# Substitutions in a minibinder against a Planctomycetota ferritin/DPS domain protein

The starting design is a 65-residue minibinder that lays its first helix across a mostly helical surface of its target, a ferritin/DPS domain-containing protein from Planctomycetota. Every structure and binding effect described here is computed, not measured.

Target sequence: MALSTELEILNRVQRELSGCFLQYVGEIWPWTSVGAEGANLKDMLDQCVARQRQSIAMLTEYLAPRQSRVEFGSYSADFTDLHYVSLHFLLKHLISSQALIVESLNRAVTMLPGGDESQALLIAVRLNEQENLAALKVAAA

Starting binder: MDLKQYKALVKTLKRYPKYISLQILENVLQELKEEYEKAEGEEKEEYKEAIKIQKQIVKEKKANN

The two are predicted to dock like this:
């Protein structure tokens, strides 16, 4: 694997994590008036956001000395269309978004050389994202 | 995960300890135990050693709280 291709894979994952819907919801939470159910959901989501930020930080620490700059993802303009949906629909969208991230990580892990530090890093990131997906599914049940 | 992936992963777990939660370390240990139960022969012994290593990592994380 050429080093530039390895870094391209890792940078893509970095952009996908930092610009995903979960991060958006963590910064912009419009459901402040939905009572105790909404507050409990917000607490759980904050834990997921923090866990994902640990993954983002770990990737940044790896990438920074290997390239001149680290590029972060941008939120989709479509995220604002979701501000007035129900908490139930919000959770379904979060689960779908996180599932796609896990699938992207599965592909990225297979593209990297087995036993390489870059592959191991993404396996660790995938563990974090799998935990987030599991937590979201529990909340939706 | 397979043993080749775990051998590489352990380096990441030790290099980036502040970004790896105790919950994640315990999840890895549980996955290794599940693979140990499925494994046979030489591979089973390798998973047994991997479990020993991961248990120490979990213990150190708890001690460093």
């Amino acid at each position: 694997m050429a080093l530039s291709t390895e870094l391209e894979i890792l940078n893509r994952v970095q952009r996908e994590l930092s610009g995903c819907f979960l991060q958006y919801v963590g910064e912009i939470w419009p459901w402040t008036s939905v009572g105790a159910e909404g507050a409990n959901l917000k607490d759980m989501l904050d834990q997921c956001v923090a866990r994902q930020r640990q993954s983002i930080a770990m990737l940044t620490e790896y990438l920074a000395p290997r390239q001149s700059r680290v590029e972060f993802g941008s939120y989709s303009a479509d995220f604002t269309d979701l501000h007035y949906v129900s908490l139930h629909f919000l959770l379904k969208h979060l689960i779908s978004s996180q599932a796609l991230i896990v699938e992207s990580l599965n592909r990225a892990v297979t593209m990297l050389p087995g036993g390489d530090e870059s592959q191991a890093l993404l396996i660790a990131v995938r563990l974090n994202e799998q935990e987030n997906l599991a937590a979201l599914k529990v909340a939706a049940a | 995960m397979d043993l080749k992936q775990y051998k590489a992963l352990v380096k990441t777990l030790k290099r980036y300890p502040k970004y790896i939660s105790l919950q994640i370390l315990e999840n890895v240990l549980q996955e290794l135990k599940e693979e140990y139960e499925k494994a046979e022969g030489e591979e089973k012994e390798e998973y047994k050693e991997a479990i020993k290593i991961q248990k120490q990592i979990v213990k150190e994380k708890k001690a460093n709280n």

Binder L9 and T12 rest on a nonpolar patch formed by target A120, L121, I123 and A124. Binder Y16 and Y19 cover target M58 and E61, and binder R15 pairs with target E117. After a short loop, the second helix reaches target L127, N128 and E131. Each round modifies the baseline, meaning the best design so far.

## Round 1: Q to E at position 5, R to K at 15, Y to F at 16, I to T at 24

Binder Q5 touches target I123, and R15 pairs with target E117. Binder Y16 covers target M58, E61 and L121, while I24 meets target L127 and N128. In a word, the prediction is better, and all four substitutions enter the baseline.

Binder E5 adds a salt bridge to target R126, and T24 a hydrogen bond to target E131, while K15 and F16 keep the old partners. The new polar pairs may help, though none is tested alone here.

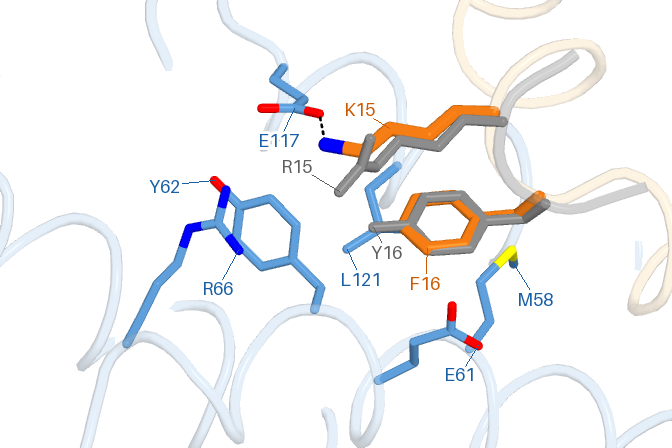
Y to F at position 16 and R to K at 15 (old side chains gray, new orange), with target M58, E61, E117 and L121 in blue. Throughout, dashed lines are the polar contacts of just the one model drawn; some don't hold up in repeat predictions, and the text doesn't count them.

## Round 2: I to M at position 20

Binder I20, in the loop, only grazes target A124 and N128. For binding, methionine is predicted to be inferior, so the baseline stays. It does reach target L127 and N128, but a more flexible side chain may cost more than that contact returns.

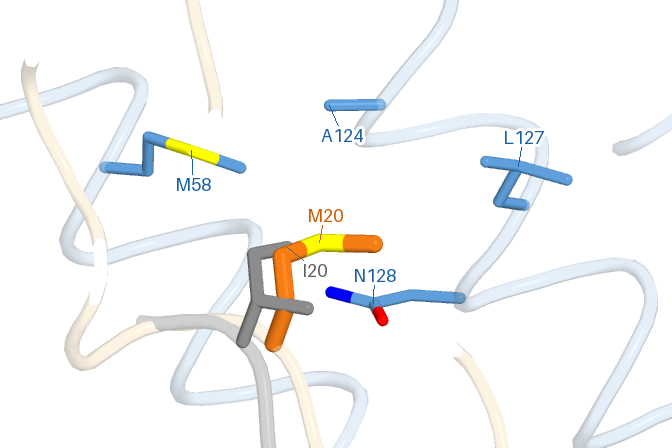
I to M at position 20, near target M58, A124, L127 and N128.

## Round 3: L to A at position 9

Binder L9, in the first helix, lies against target A124 and L127. Shortening it greatly weakens predicted binding, and leucine stays. Alanine touches only target I123, probably leaving the nonpolar patch underfilled.

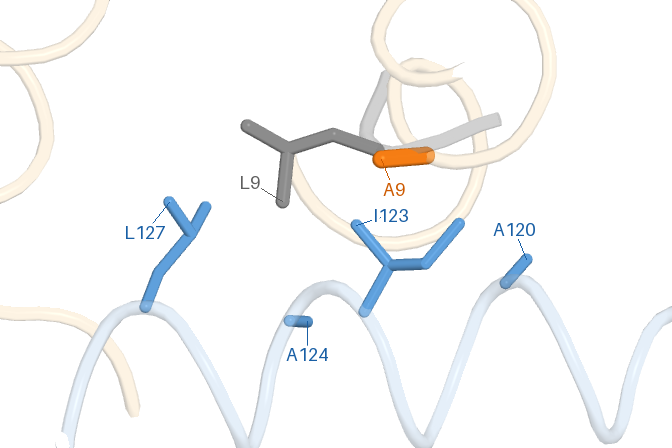
L to A at position 9, facing target I123, A124 and L127.

## Round 4: E to A at position 5

Binder E5 rests on target I123 and pairs with target R126. With alanine, the modelled interface is less stable, so the baseline holds. The position loses all steady contact and the binder shifts, suggesting that a longer side chain helps locate this end of the helix.

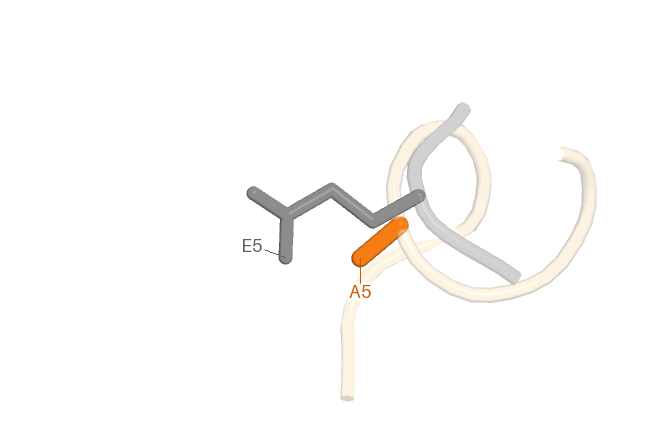
E to A at position 5, with the old binder superposed on the new pose.

## Round 5: F to Y at position 16

Binder F16 covers target M58, E61 and L121. In the tyrosine variant, predicted recognition about equals that of the baseline, which keeps phenylalanine. Tyrosine retains those contacts and adds a hydrogen bond to target E117. The shared ring seems to do the work, with the bond perhaps just repaying the hydroxyl's lost contact with water.

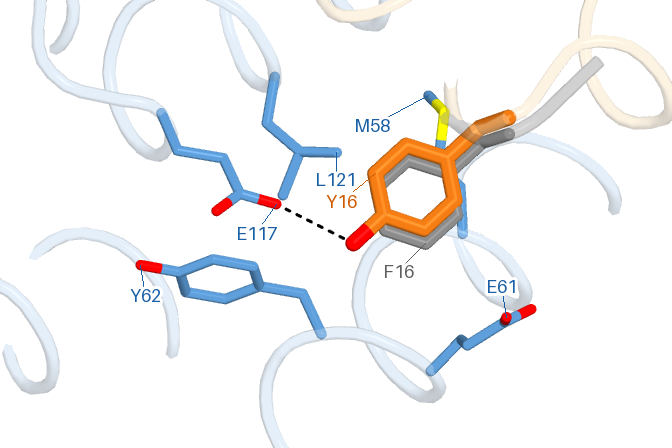
F to Y at position 16, among target M58, E61, E117 and L121.

## Round 6: A to I at position 8, K to Q at 11, F to Q at 16

Binder A8 touches target A120, K11 brushes target G115, and F16 covers target M58, E61 and L121. The computed verdict is worse, and the set is dropped.

Binder I8 spreads over target G115, Q119, A120 and I123, but Q11 and Q16 hardly engage. Losing the ring plausibly outweighs the new packing, although the effects cannot be separated.

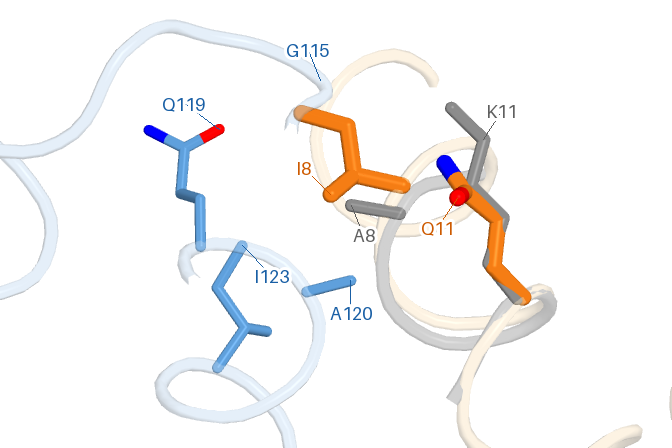
A to I at position 8 and K to Q at 11, near target G115, Q119, A120 and I123.

## Round 7: K to A at position 15

Binder K15 forms a salt bridge with target E117 but also lies near the positive target R66. Alanine is expected to bind less well than the baseline, so lysine stays. The methyl group scarcely reaches target E117, and the bridge appears to be worth more than relief from the nearby like charge.

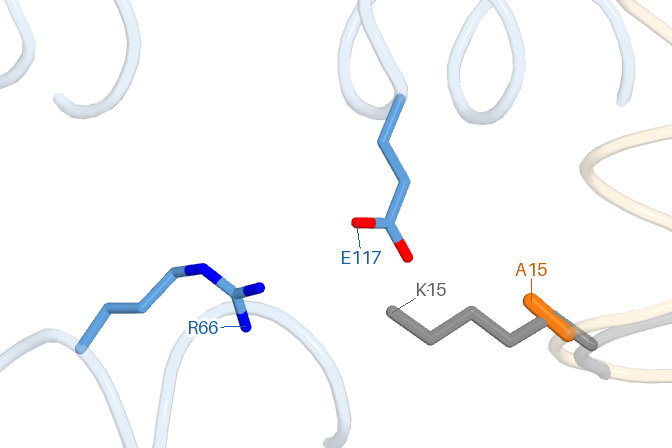
K to A at position 15, beside target R66 and E117.

## Round 8: L to N at position 9, K to H at 11, K to L at 15, I to M at 20

Binder L9 sits on target A124 and L127, and K15 pairs with target E117. Binder K11 and I20 make only glancing contact. These substitutions sharply weaken predicted binding and are discarded.

The variant has no reliable placement, so its contacts cannot explain the result. Losing nonpolar packing and a salt bridge together is a plausible cause.

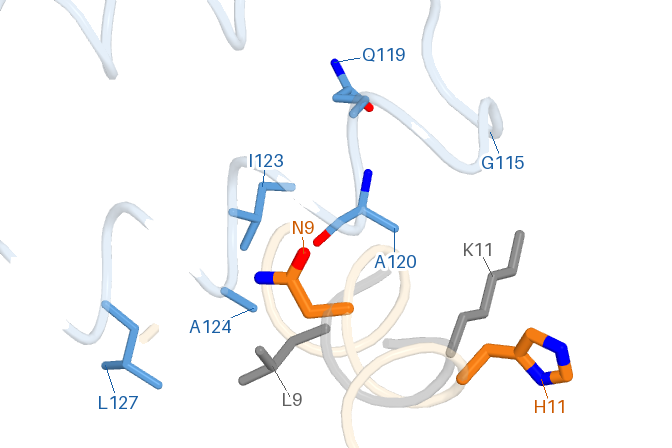
L to N at position 9 and K to H at 11, overlaid on the earlier pose near target G115, A124 and L127.

## Round 9: Y to M at position 19

Binder Y19, ending the first helix, lies over target Q54, A57 and M58 and hydrogen-bonds to target E61. The modelled interface is more stable with methionine, which joins the baseline.

Binder M19 contacts target S55, M58, L121, A124 and V125, with a backbone hydrogen bond to target N128. Its slim, flexible chain probably fits further between the two target helices.

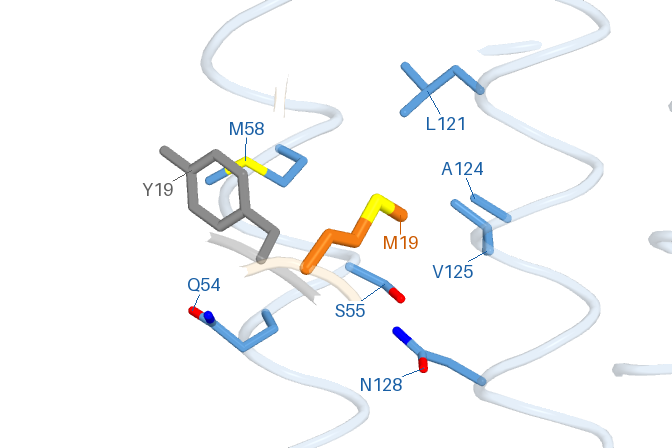
Y to M at position 19, among target S55, M58, L121, A124 and V125.

## Round 10: T to I at position 24

Binder T24, in the second helix, touches target L127 and E131. Predicted recognition is poorer in the isoleucine variant, so threonine stays. The contacts are unchanged and do not explain this, though a small polar group may better suit the neighboring carboxylate.

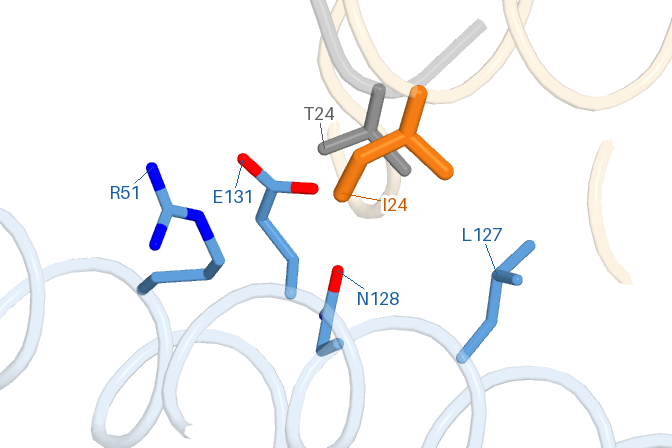
T to I at position 24, beside target L127, N128 and E131.

## Round 11: E to F at position 5, L to K at 9, K to I at 11, K to M at 18

Binder E5 pairs with target R126, and L9 covers target A124 and L127. Binder K11 skims target G115, while K18 has a backbone hydrogen bond to target Q54. Put briefly, the prediction is far worse, and nothing carries forward.

No dependable pose emerges. A charge on the nonpolar patch and the lost salt bridge are both suspects.

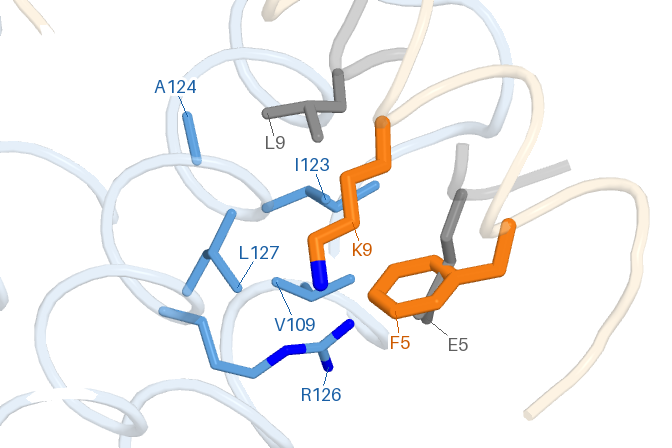
L to K at position 9 and E to F at 5, overlaid on the earlier pose near target I123, A124, R126 and L127.

## Round 12: M to N at position 1, L to M at 9, K to Y at 18, M to Y at 19

Binder M1 and L9 both touch target L127, K18 bonds to target Q54, and M19 sits between the target helices. In computed binding, the variant is far inferior to the baseline and is set aside. Its placement is uncertain even though position 9 stays nonpolar, and no single substitution can be blamed.

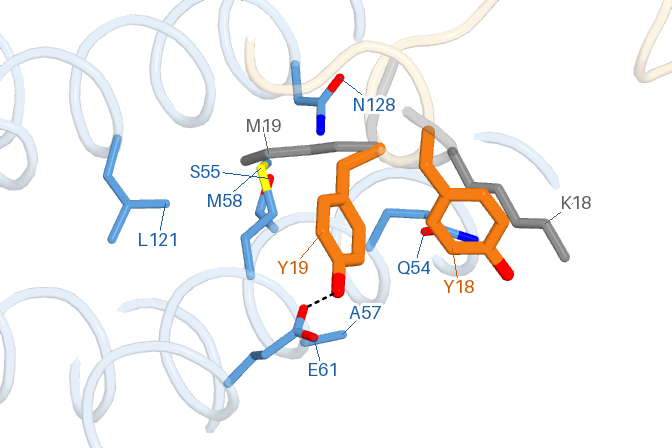
M to Y at position 19 and K to Y at 18, near target Q54, M58 and E61.

## Round 13: M to S at position 1, L to Q at 9, F to Y at 16, K to I at 18

Binder M1 and L9 share target L127, F16 covers the area around target M58, and K18 bonds to target Q54. The combination weakens predicted binding severely, leaving the baseline in place.

There is no trustworthy pose to inspect. Tyrosine at 16 is neutral alone in round 5, so suspicion falls on the others, especially the polar residue at 9.

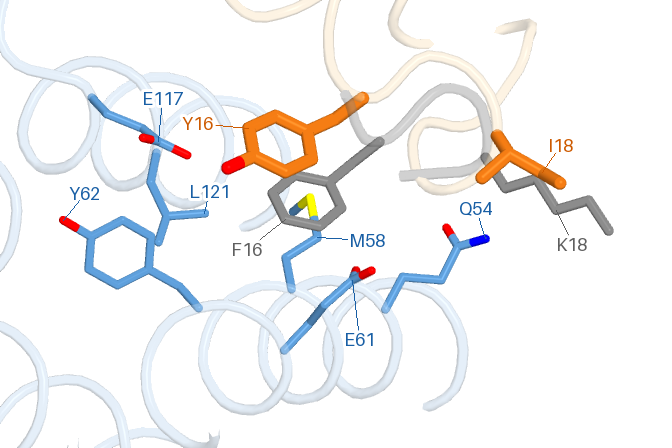
F to Y at position 16 and K to I at 18, near target Q54, M58, E61 and L121.

## Round 14: E to Q at position 5, P to A at 17, M to Y at 19

Binder E5 contacts target I123 and R126, P17 has no steady partner, and M19 lies between the target helices. The interface after these substitutions is predicted to be far more stable, and all three enter the baseline.

The binder shifts. Its Q5 touches target G114 and hydrogen-bonds to target Q119, while its K4 and A8 meet target G115. Binder Y19 again bonds to target E61, with a backbone bond to target N128.

Binder A17 also lacks a steady partner, but replacing proline restores a backbone NH and may regularize the helix. Since methionine beats tyrosine in round 9, the preference at 19 may depend on the accompanying changes. Credit belongs to the set.

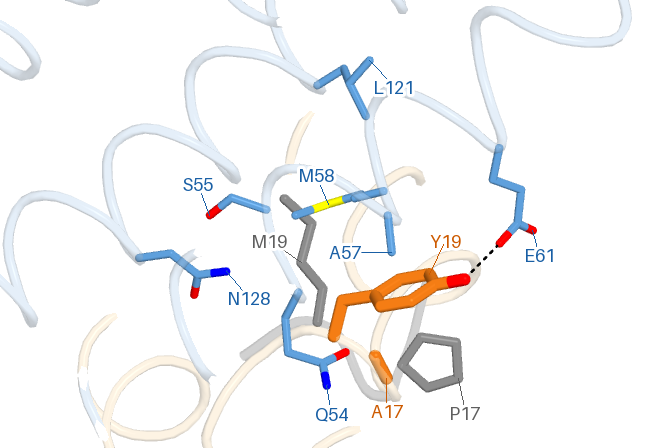
M to Y at position 19 and P to A at 17, near target Q54, M58, E61 and N128.

## Round 15: K to N at position 4, Q to L at 5, Y to M at 19

Binder K4 lies on target G114 and G115, Q5 bonds to target Q119, and Y19 to target E61. Computed recognition is poorer in this variant, so the baseline stands.

Binder N4 loses steady contact, L5 rests on target Q119 and I123, and M19 stays over target Q54, A57 and M58 without regaining its earlier site. Less contact with the target loop and two missing hydrogen bonds may account for the decline.

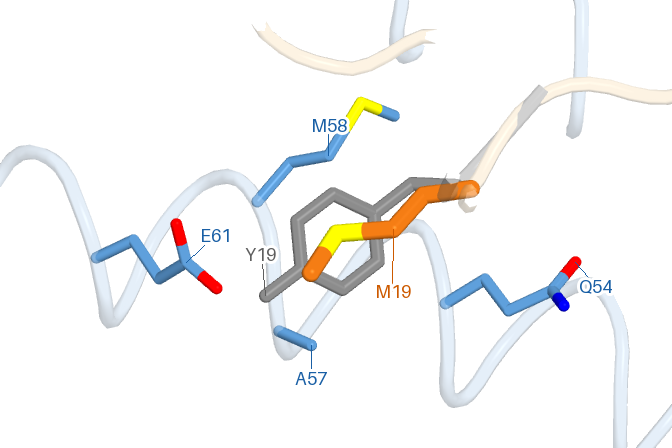
Y to M at position 19, beside target Q54, A57, M58 and E61.

## Round 16: Q to N at position 5, K to E at 18, I to K at 20

Binder Q5 bonds to target Q119, K18 grazes target Q54 and E61, and I20 touches target M58. The predicted result is, in short, much worse, and the set is dropped.

The model finds no convincing pose. Binder E18 might repel target E61, and K20 might put a charge against nonpolar target M58.

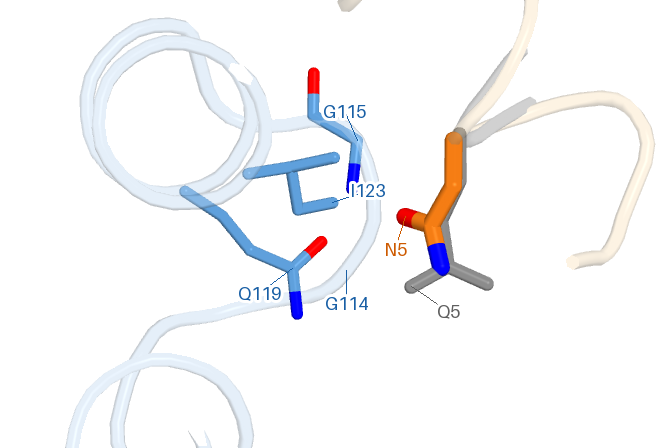
Q to N at position 5, overlaid on the earlier pose near target G114, G115, Q119 and I123.

## Round 17: S to F at position 21

Binder S21, in the loop, hydrogen-bonds to target E131. Phenylalanine is expected to make an inferior binder, so serine stays. The ring reaches target R51 and Q54, but the serine bond disappears, as does the backbone bond between binder Y19 and target N128. Packing against polar residues apparently does not compensate.

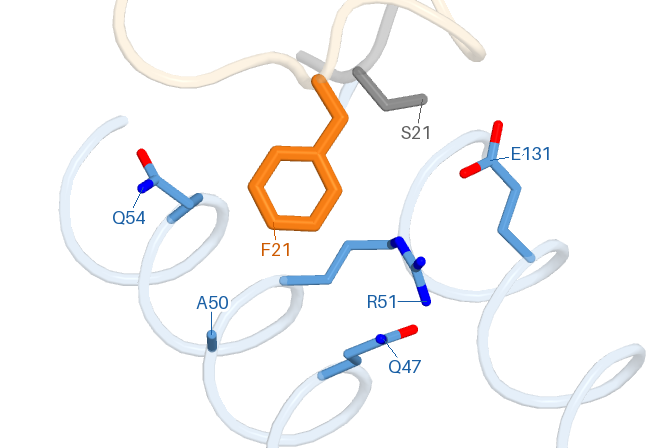
S to F at position 21, near target R51, Q54 and E131.

## Round 18: T to I at position 12, L to F at 13, Y to V at 19

Binder T12 rests on target A120, L13 brushes target A124, and Y19 spans target Q54, A57, M58 and E61. Together the substitutions weaken predicted binding, and none is kept.

Binder I12 adds target L121 and F13 reaches target L127, but V19 loses target A57 and both hydrogen bonds. That loss may outweigh the extra packing.

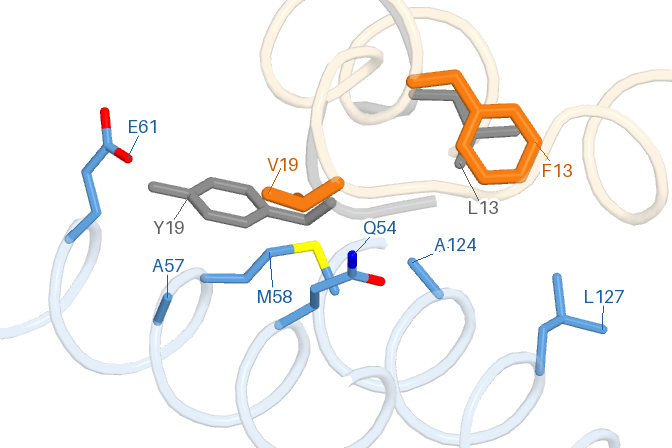
Y to V at position 19 and L to F at 13, near target Q54, M58, A124 and L127.

## The final design and what the target favors

The best design comes from round 14 and is predicted to bind far better than the start. Its net substitutions are R to K at position 15, Y to F at 16, P to A at 17 and I to T at 24.

Final binder: MDLKQYKALVKTLKKFAKYISLQTLENVLQELKEEYEKAEGEEKEEYKEAIKIQKQIVKEKKANN

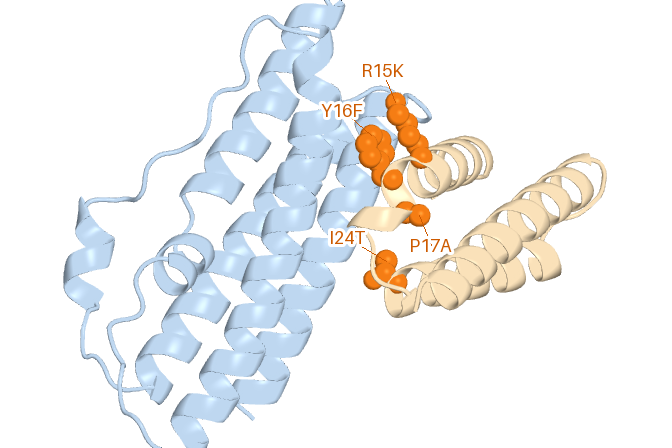
The final complex, with the target pale blue, the binder pale orange and side chains that differ from the start as orange spheres.

The predictions favor a nonpolar center: leucine at binder position 9 against target I123 and A124, an aromatic ring at 16 over target M58 and L121, and isoleucine at 20. Position 19 suits methionine or tyrosine depending on context, and the best design combines tyrosine with alanine in place of proline at 17.

Around that center, they favor polar partners: glutamine at 5 for target Q119 (or glutamate for target R126 in the earlier pose), a positive charge at 15 for target E117, and small hydroxyl side chains at 21 and 24 for target E131.

Above all, they argue against replacing binder L9. Every variant that does so fares far worse, although only alanine is tested alone. They also disfavor trimming positions 5 or 15 to alanine, and trading the polar residues at 21 or 24 for nonpolar bulk, even where new contacts appear.